A patch of aromatic and aliphatic side chains, edged with charged ones, poses a problem of fit: a partner must cover the greasy surface without stranding polar groups away from water. Such is the largely helical site on this target, a Nitrosopumilus output domain-containing protein from a Thermoprotei archaeon.

Target sequence: MAKEKEDLREAVLKAIDYALQLFGESVYRVVYYYCEAKFNVKRDELTDPEKIVCLADCITEIFKGASSFLEEQIISSICRSLNVDRKTLPKGFKEALKKLTAYASGAKP

The starting design, a 72-residue minibinder: NDELKELIRLFIRRLRRFIRRNRFSRETRRYLRDLVDFLEDVLEMLEEGEEITPQDFVAKLEEFQRREAENN

Folding the sequences together gives this model.
Amino acid sequence: MAKEKEDLREAVLKAIDYALQLFGESVYRVVYYYCEAKFNVKRDELTDPEKIVCLADCITEIFKGASSFLEEQIISSICRSLNVDRKTLPKGFKEALKKLTAYASGAKP
Amino acid sequence: NDELKELIRLFIRRLRRFIRRNRFSRETRRYLRDLVDFLEDVLEMLEEGEEITPQDFVAKLEEFQRREAENN
Repeated sequence: MAKEKEDLREAVLKAIDYALQLFGESVYRVVYYYCEAKFNVKRDELTDPEKIVCLADCITEIFKGASSFLEEQIISSICRSLNVDRKTLPKGFKEALKKLTAYASGAKP
Repeated sequence: NDELKELIRLFIRRLRRFIRRNRFSRETRRYLRDLVDFLEDVLEMLEEGEEITPQDFVAKLEEFQRREAENN
């Protein structure tokens, strides 16, 4: 039970890393620098549903109209890692992230 | 600063590849090219010896974003 929850949270963090690294290590580091500097949120805190929305804001602010490409990769990566059907998720990026992190943390949606 | 210089160099290369390999709208492509130009300016500051912290970099990026919104 507790170990399974730890595995899911780590799976979310790894899935985000993987999705961002598809665009290059520089994208991965710039996004996390931005999130830490602007919102005081570290990578390790992104499994908190209240803080993961800061990641969404960082991506949108940095990439503007191109953010949808990163958003799709992130959600797909997390869904695959958690074995969640994308169709069960809200269509909005923030709403989908909140539901996935809540599921991984064992909190009610 | 040597780590930040390398990060910015790699980010510029990635962004140029991203623009080339994807079919963005004209507005989005212009924004991404302006972002590349901004990053090149920051890189020049670093090469000239200016001290830029990660927080300073993010603040400069935010100001760039505000200017882009005003000039559209």

All three helices of the binder meet the site. Each variant is built on the running best, which at first is the starting design. Every structure and every change in binding described here comes from computation, not measurement.

The first variant combines Leu15→Ala and Tyr31→His. Leu15, in the binder's first helix, grazes target Phe63, while Tyr31, in the second, hydrogen-bonds to the backbone of target Ile62 and lies against Ile62, Phe63 and Lys64. The predicted interface is worse than that of the running best. No reliable bound arrangement emerges. Both swaps remove nonpolar surface, but their effects cannot be separated.

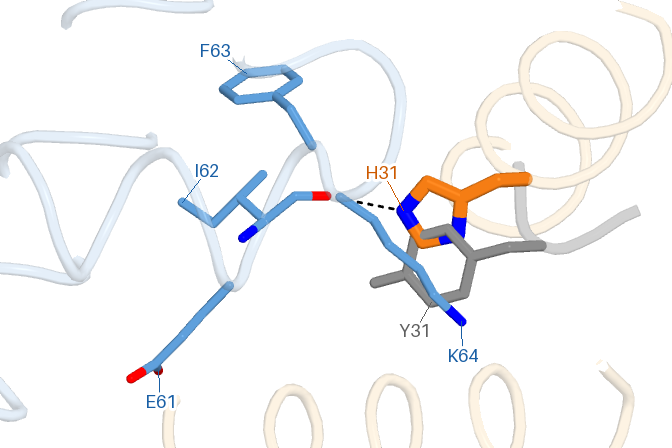
Tyr31→His beside target Glu61, Ile62, Phe63 and Lys64, with the old side chain gray, the new one orange and target residues blue. Each close-up shows one of several predicted models, with close polar atoms joined by dashes; some don't hold up in repeat predictions, and the text doesn't count them.

The binder is next altered by Leu15→Glu alone, at the same light contact with target Phe63. Its modelled grip is loosened, and its placement becomes uncertain. A carboxylate is costly to strip of water and probably suits these nonpolar surroundings poorly.

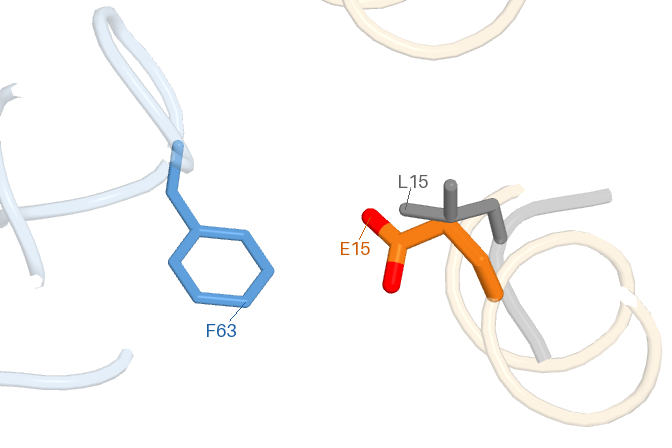
Leu15→Glu near target Phe63.

Glu62→His replaces a residue in the binder's third helix that rests on target Tyr34. With this swap, the binder is predicted to hold the target less firmly. The histidine's contacts cannot be assigned, though its rigid ring may fit less easily than the flexible glutamate.

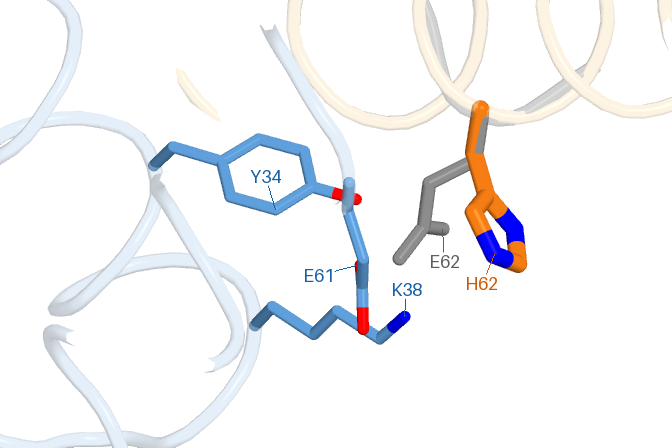
Glu62→His with target Tyr34, Lys38 and Glu61.

Asn22→Gln lengthens a side chain in the loop after the binder's first helix, where asparagine just brushes target Phe69. The computed interface is about equal to that of the running best. Glutamine settles against Phe69, and binder Pro54 meets target Tyr33, but the added contact brings no clear benefit and the swap is not kept.

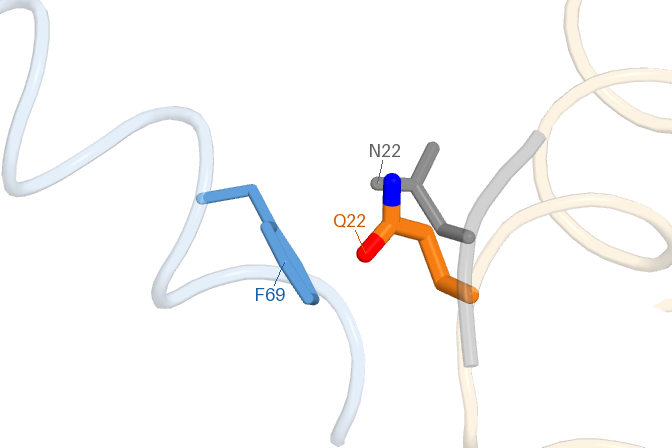
Asn22→Gln next to target Phe69.

Glu62→Pro again alters the binder where it leans on target Tyr34. The predicted grip weakens, and the model finds no dependable way to seat the binder. Proline lacks the backbone hydrogen that a helix uses for bonding, so it may distort the third helix.

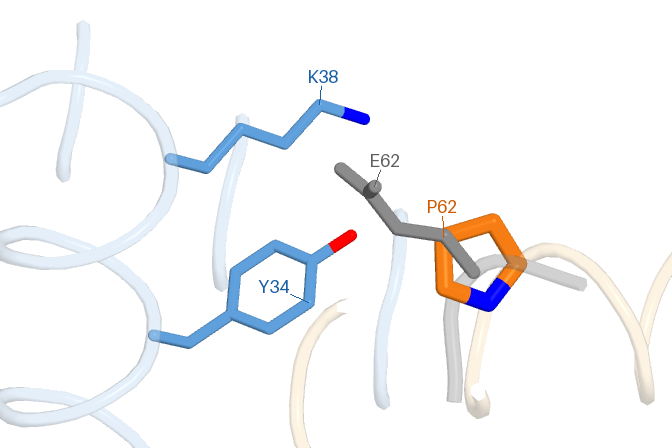
Glu62→Pro with target Tyr34 and Lys38.

Tyr31→Ile replaces the binder's phenol, which lies along target residues 62 to 64 and bonds to the backbone there, with a branched hydrocarbon. The binder is expected to hold less firmly, and its position is unresolved. Isoleucine has neither the reach nor the hydroxyl of tyrosine, and either loss could matter.

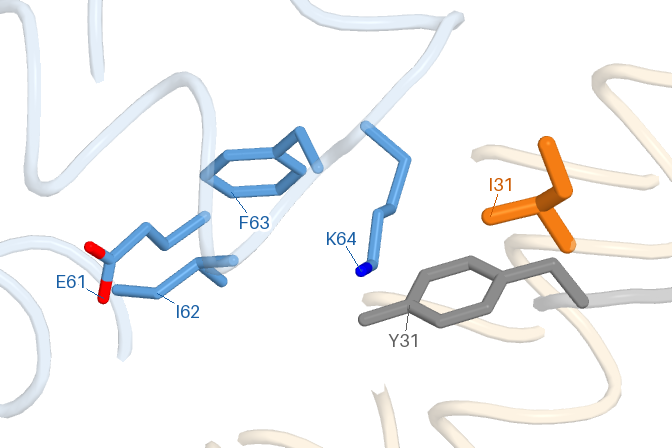
Tyr31→Ile beside target Glu61, Ile62, Phe63 and Lys64.

Phe24→Leu changes a binder loop residue that touches target Ala66 and Phe69. The modelled interface is poorer than that of the running best. No trustworthy contacts can be read from it. Leucine's shape may suit this loop less well, although it is also nonpolar.

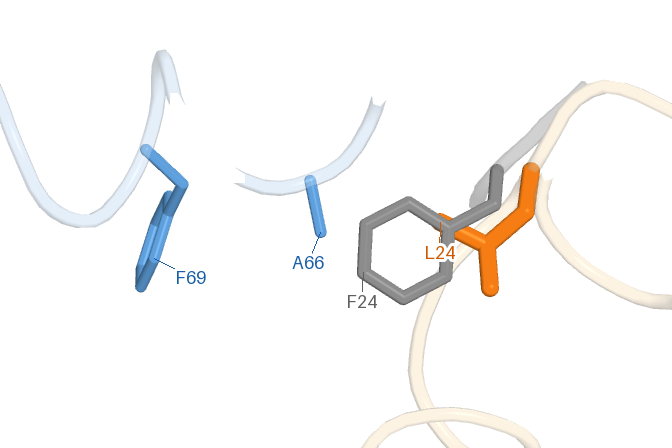
Phe24→Leu near target Ala66 and Phe69.

The binder's second helix is altered by Tyr31→Phe and Leu32→Tyr. Tyr31 supplies the hydrogen bond to target Ile62, and Leu32 only skims target Phe63 and Ala66. The computed grip slackens, leaving no well-defined complex. The missing hydroxyl at 31, the extra bulk at 32, or both may be responsible.

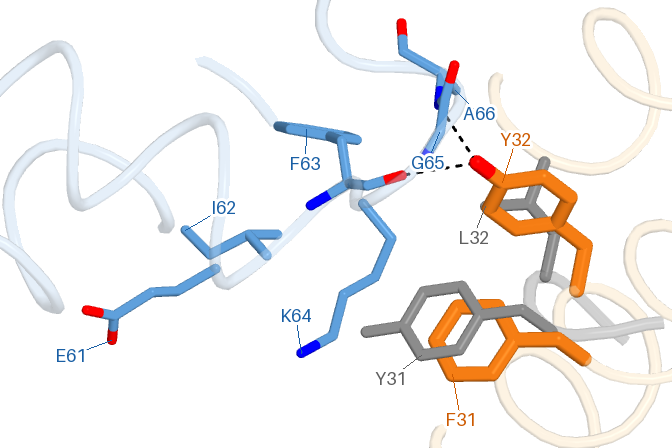
Tyr31→Phe and Leu32→Tyr along target Glu61 through Ala66.

Glu62→Ile puts a hydrocarbon in place of the binder's acidic side chain against target Tyr34. With it, the binder is predicted to hold the target more firmly, and this variant becomes the running best. The isoleucine touches both Tyr34 and Lys38 of the target, while binder Pro54 gains contact with target Tyr33. Its compact shape plausibly nestles between the tyrosine ring and the lysine's carbon chain.

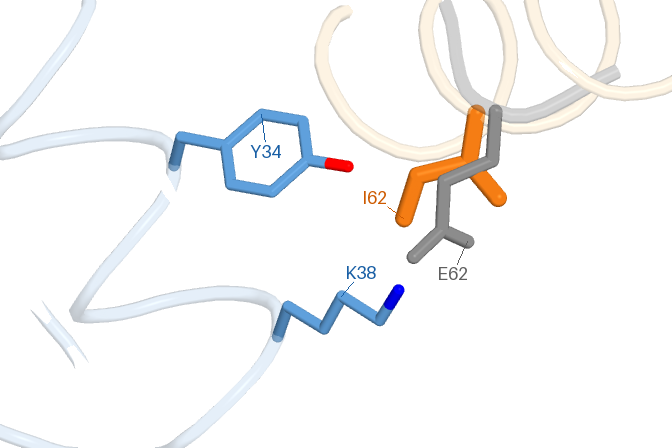
Glu62→Ile with target Tyr34 and Lys38.

Ile62→Leu exchanges that new binder residue, lying against target Tyr34 and Lys38, for its isomer. The predicted interface is far worse than that of the running best, and the binder can no longer be placed reliably. Since the two side chains are equal in size and similarly greasy, the position of the branch seems to matter. Isoleucine stays.

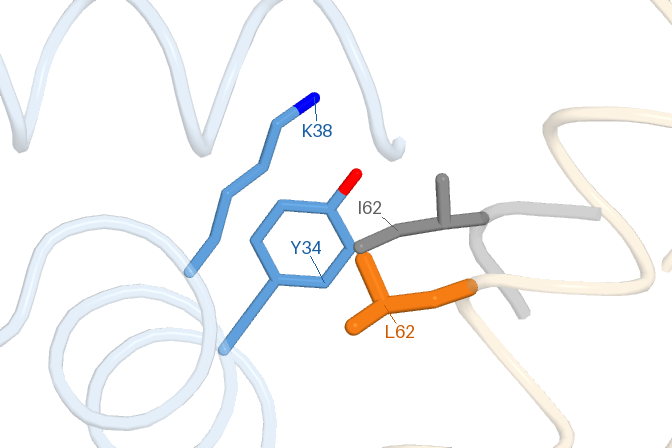
Binder Ile62→Leu with target Tyr34 and Lys38.

The binder's first helix is altered by Leu7→Met and Phe11→Asn. Leu7 touches target Ser26, Arg29, Val30 and Tyr33; Phe11 covers target Val27, Val30 and Phe63, and its backbone hydrogen-bonds to Ser26. The modelled grip is greatly loosened, with no credible bound arrangement. Putting a small amide on a nonpolar patch is a likely cause, but the methionine may contribute.

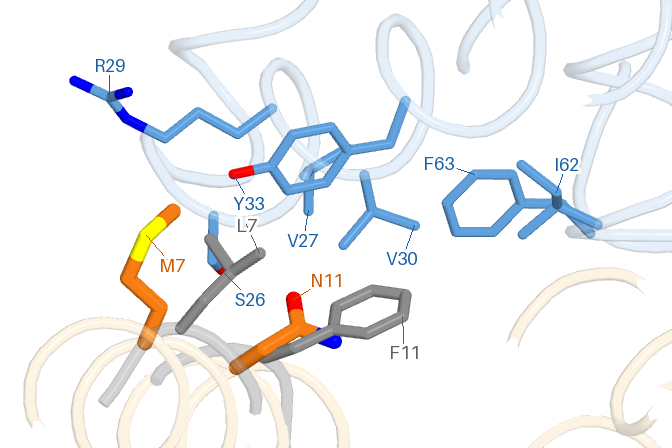
Phe11→Asn and Leu7→Met, laid onto the earlier design's pose, with target Ser26, Val27, Arg29, Val30, Tyr33 and Phe63.

Met45→Glu places a charge in the binder's second helix, at a position with no lasting target contact. With this swap, the binder is expected to hold more firmly, and the change is carried forward. The glutamate makes no steady contact either, and two contacts lapse: binder Thr28 with target Ala66, and binder Tyr31 with target Phe63. The contacts do not explain the gain.

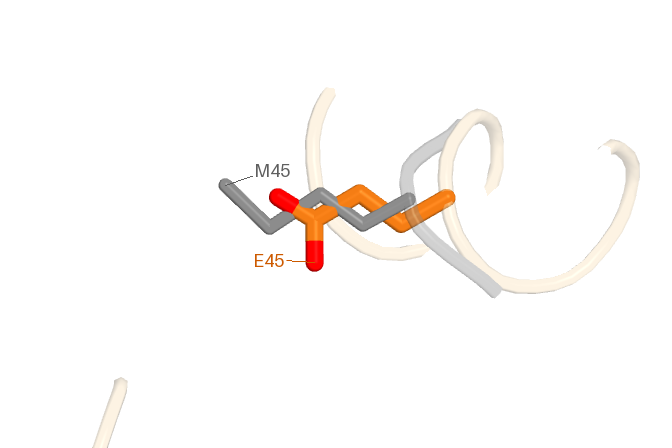
Met45→Glu, with no target residue close enough to be drawn.

Phe18→Trp enlarges a ring in the binder's first helix. Phe18 touches target Phe23, Ala66, Phe69 and Leu70 in the starting design, but has no steady partner in the running best. The computed interface improves, and the swap is kept. Tryptophan reaches all four of those residues and Phe63 too, while binder Tyr31 regains Phe63 and binder Leu32 meets Ala66. The broad indole probably spans this hydrophobic cluster more fully than a phenyl ring can.

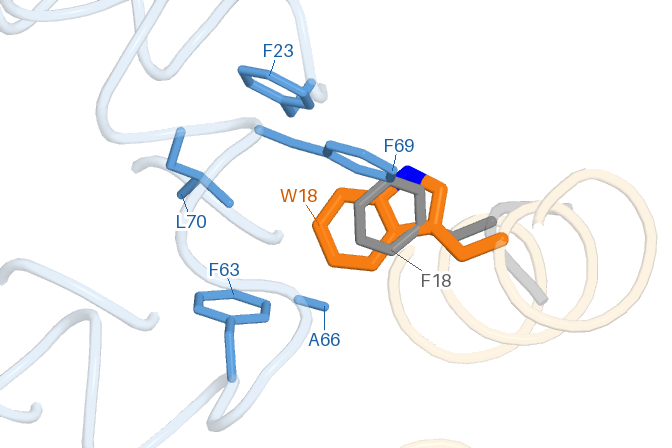
Phe18→Trp among target Phe23, Phe63, Ala66, Phe69 and Leu70.

The binder is altered by Leu7→Phe, at a first-helix position now resting on target Ser26 and Arg29. Its predicted grip is much loosened, so leucine stays. The ring touches Ser26 and Val30 but not Arg29, and binder Pro54 parts from target Tyr33. The bulkier side chain may be wedging this end of the interface apart.

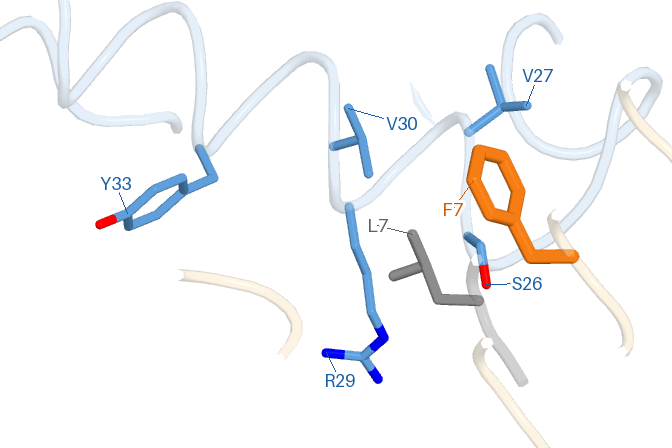
Leu7→Phe beside target Ser26, Val27, Arg29, Val30 and Tyr33.

Arg13→Gln and Asn22→Ile come together. Arg13, in the binder's first helix, has no steady target contact, while Asn22 in the loop now lies against target Phe69. With both swaps, the modelled binder holds more firmly and becomes the running best. Gln13 remains out of steady contact, and Ile22 keeps Phe69. Binder Leu7 regains target Val30, though binder Trp18 loses Ala66 and binder Phe24 loses Phe69. A hydrocarbon may suit the Phe69 ring better than an amide does, but neither swap can be credited alone.

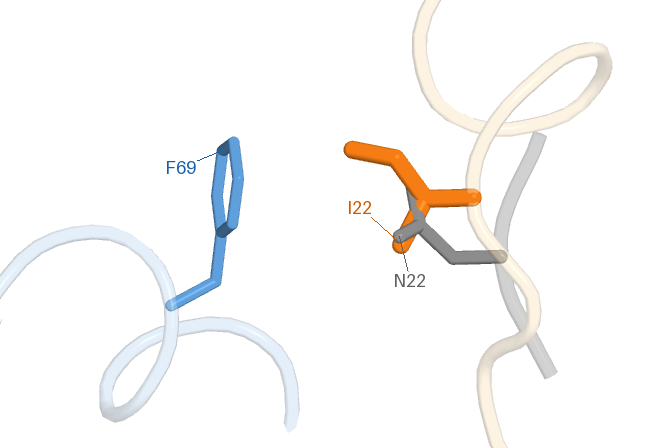
Asn22→Ile next to target Phe69.

Phe24→Ile changes the binder loop residue that now touches only target Ala66. The predicted interface is about equal to that of the running best, and phenylalanine is retained. Isoleucine keeps the Ala66 contact; elsewhere, binder Leu15 meets target Phe63 and binder Leu32 leaves Ala66. A ring thus seems dispensable in this setting, although leucine fares worse at the same position in the starting design.

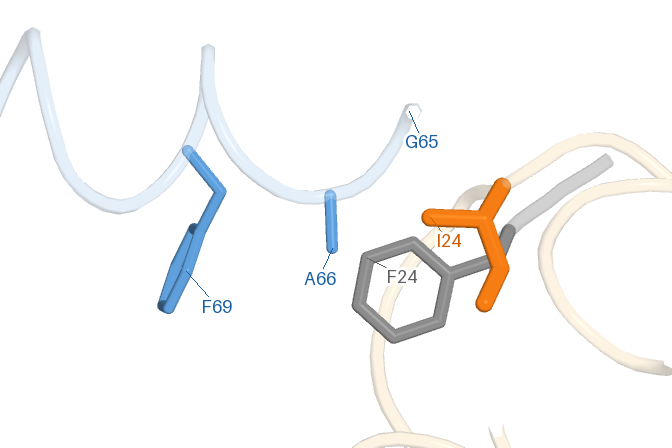
Phe24→Ile near target Gly65, Ala66 and Phe69.

The best design overall carries Arg13→Gln, Phe18→Trp, Asn22→Ile, Met45→Glu and Glu62→Ile. Its predicted binding is far better than that of the start, and its interface is modelled with confidence.

Final sequence: NDELKELIRLFIQRLRRWIRRIRFSRETRRYLRDLVDFLEDVLEELEEGEEITPQDFVAKLIEFQRREAENN

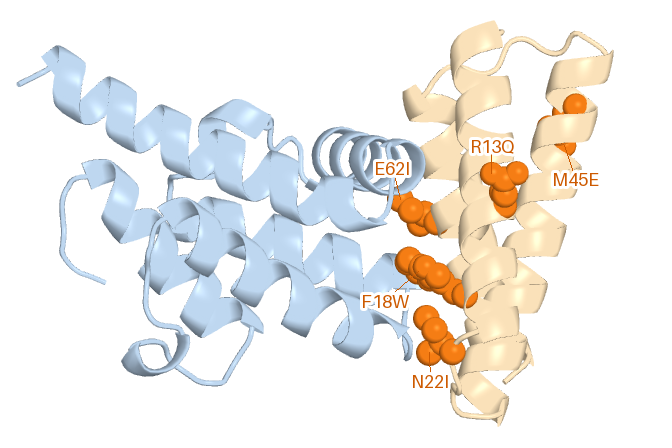
The whole final complex, with the target pale blue, the binder pale orange and the side chains that differ from the start as orange spheres.

For this target, the predictions favor closely fitted nonpolar side chains supported by a few hydrogen bonds. On the binder's first helix, that means tryptophan at 18 across target Phe23, Phe63, Phe69 and Leu70, phenylalanine at 11 over Val27, Val30 and Phe63, and leucine at 7 beside Ser26 and Arg29. In the loop, nonpolar residues at 22 and 24 cover target Phe69 and Ala66. On the third helix, isoleucine at 62 fits against target Tyr34 and Lys38, with binder Val58 and Leu61 also touching Tyr34.

Tyrosine is the favored residue at binder position 31, where it both covers the target and bonds to its backbone. Binder Arg14 bonds to the backbone of target Phe23, and binder Gln65 to target Tyr34 and the Glu61 backbone, though no variant tests either. Away from the interface, glutamate is favored at binder position 45 for reasons that remain unclear.

The predictions argue against a charge at binder position 15, phenylalanine at 7, leucine at 24, isoleucine at 31, and histidine, proline or leucine at 62, and more tentatively against a small polar residue at 11. They favor hydrophobic side chains where the shape also matches the target surface.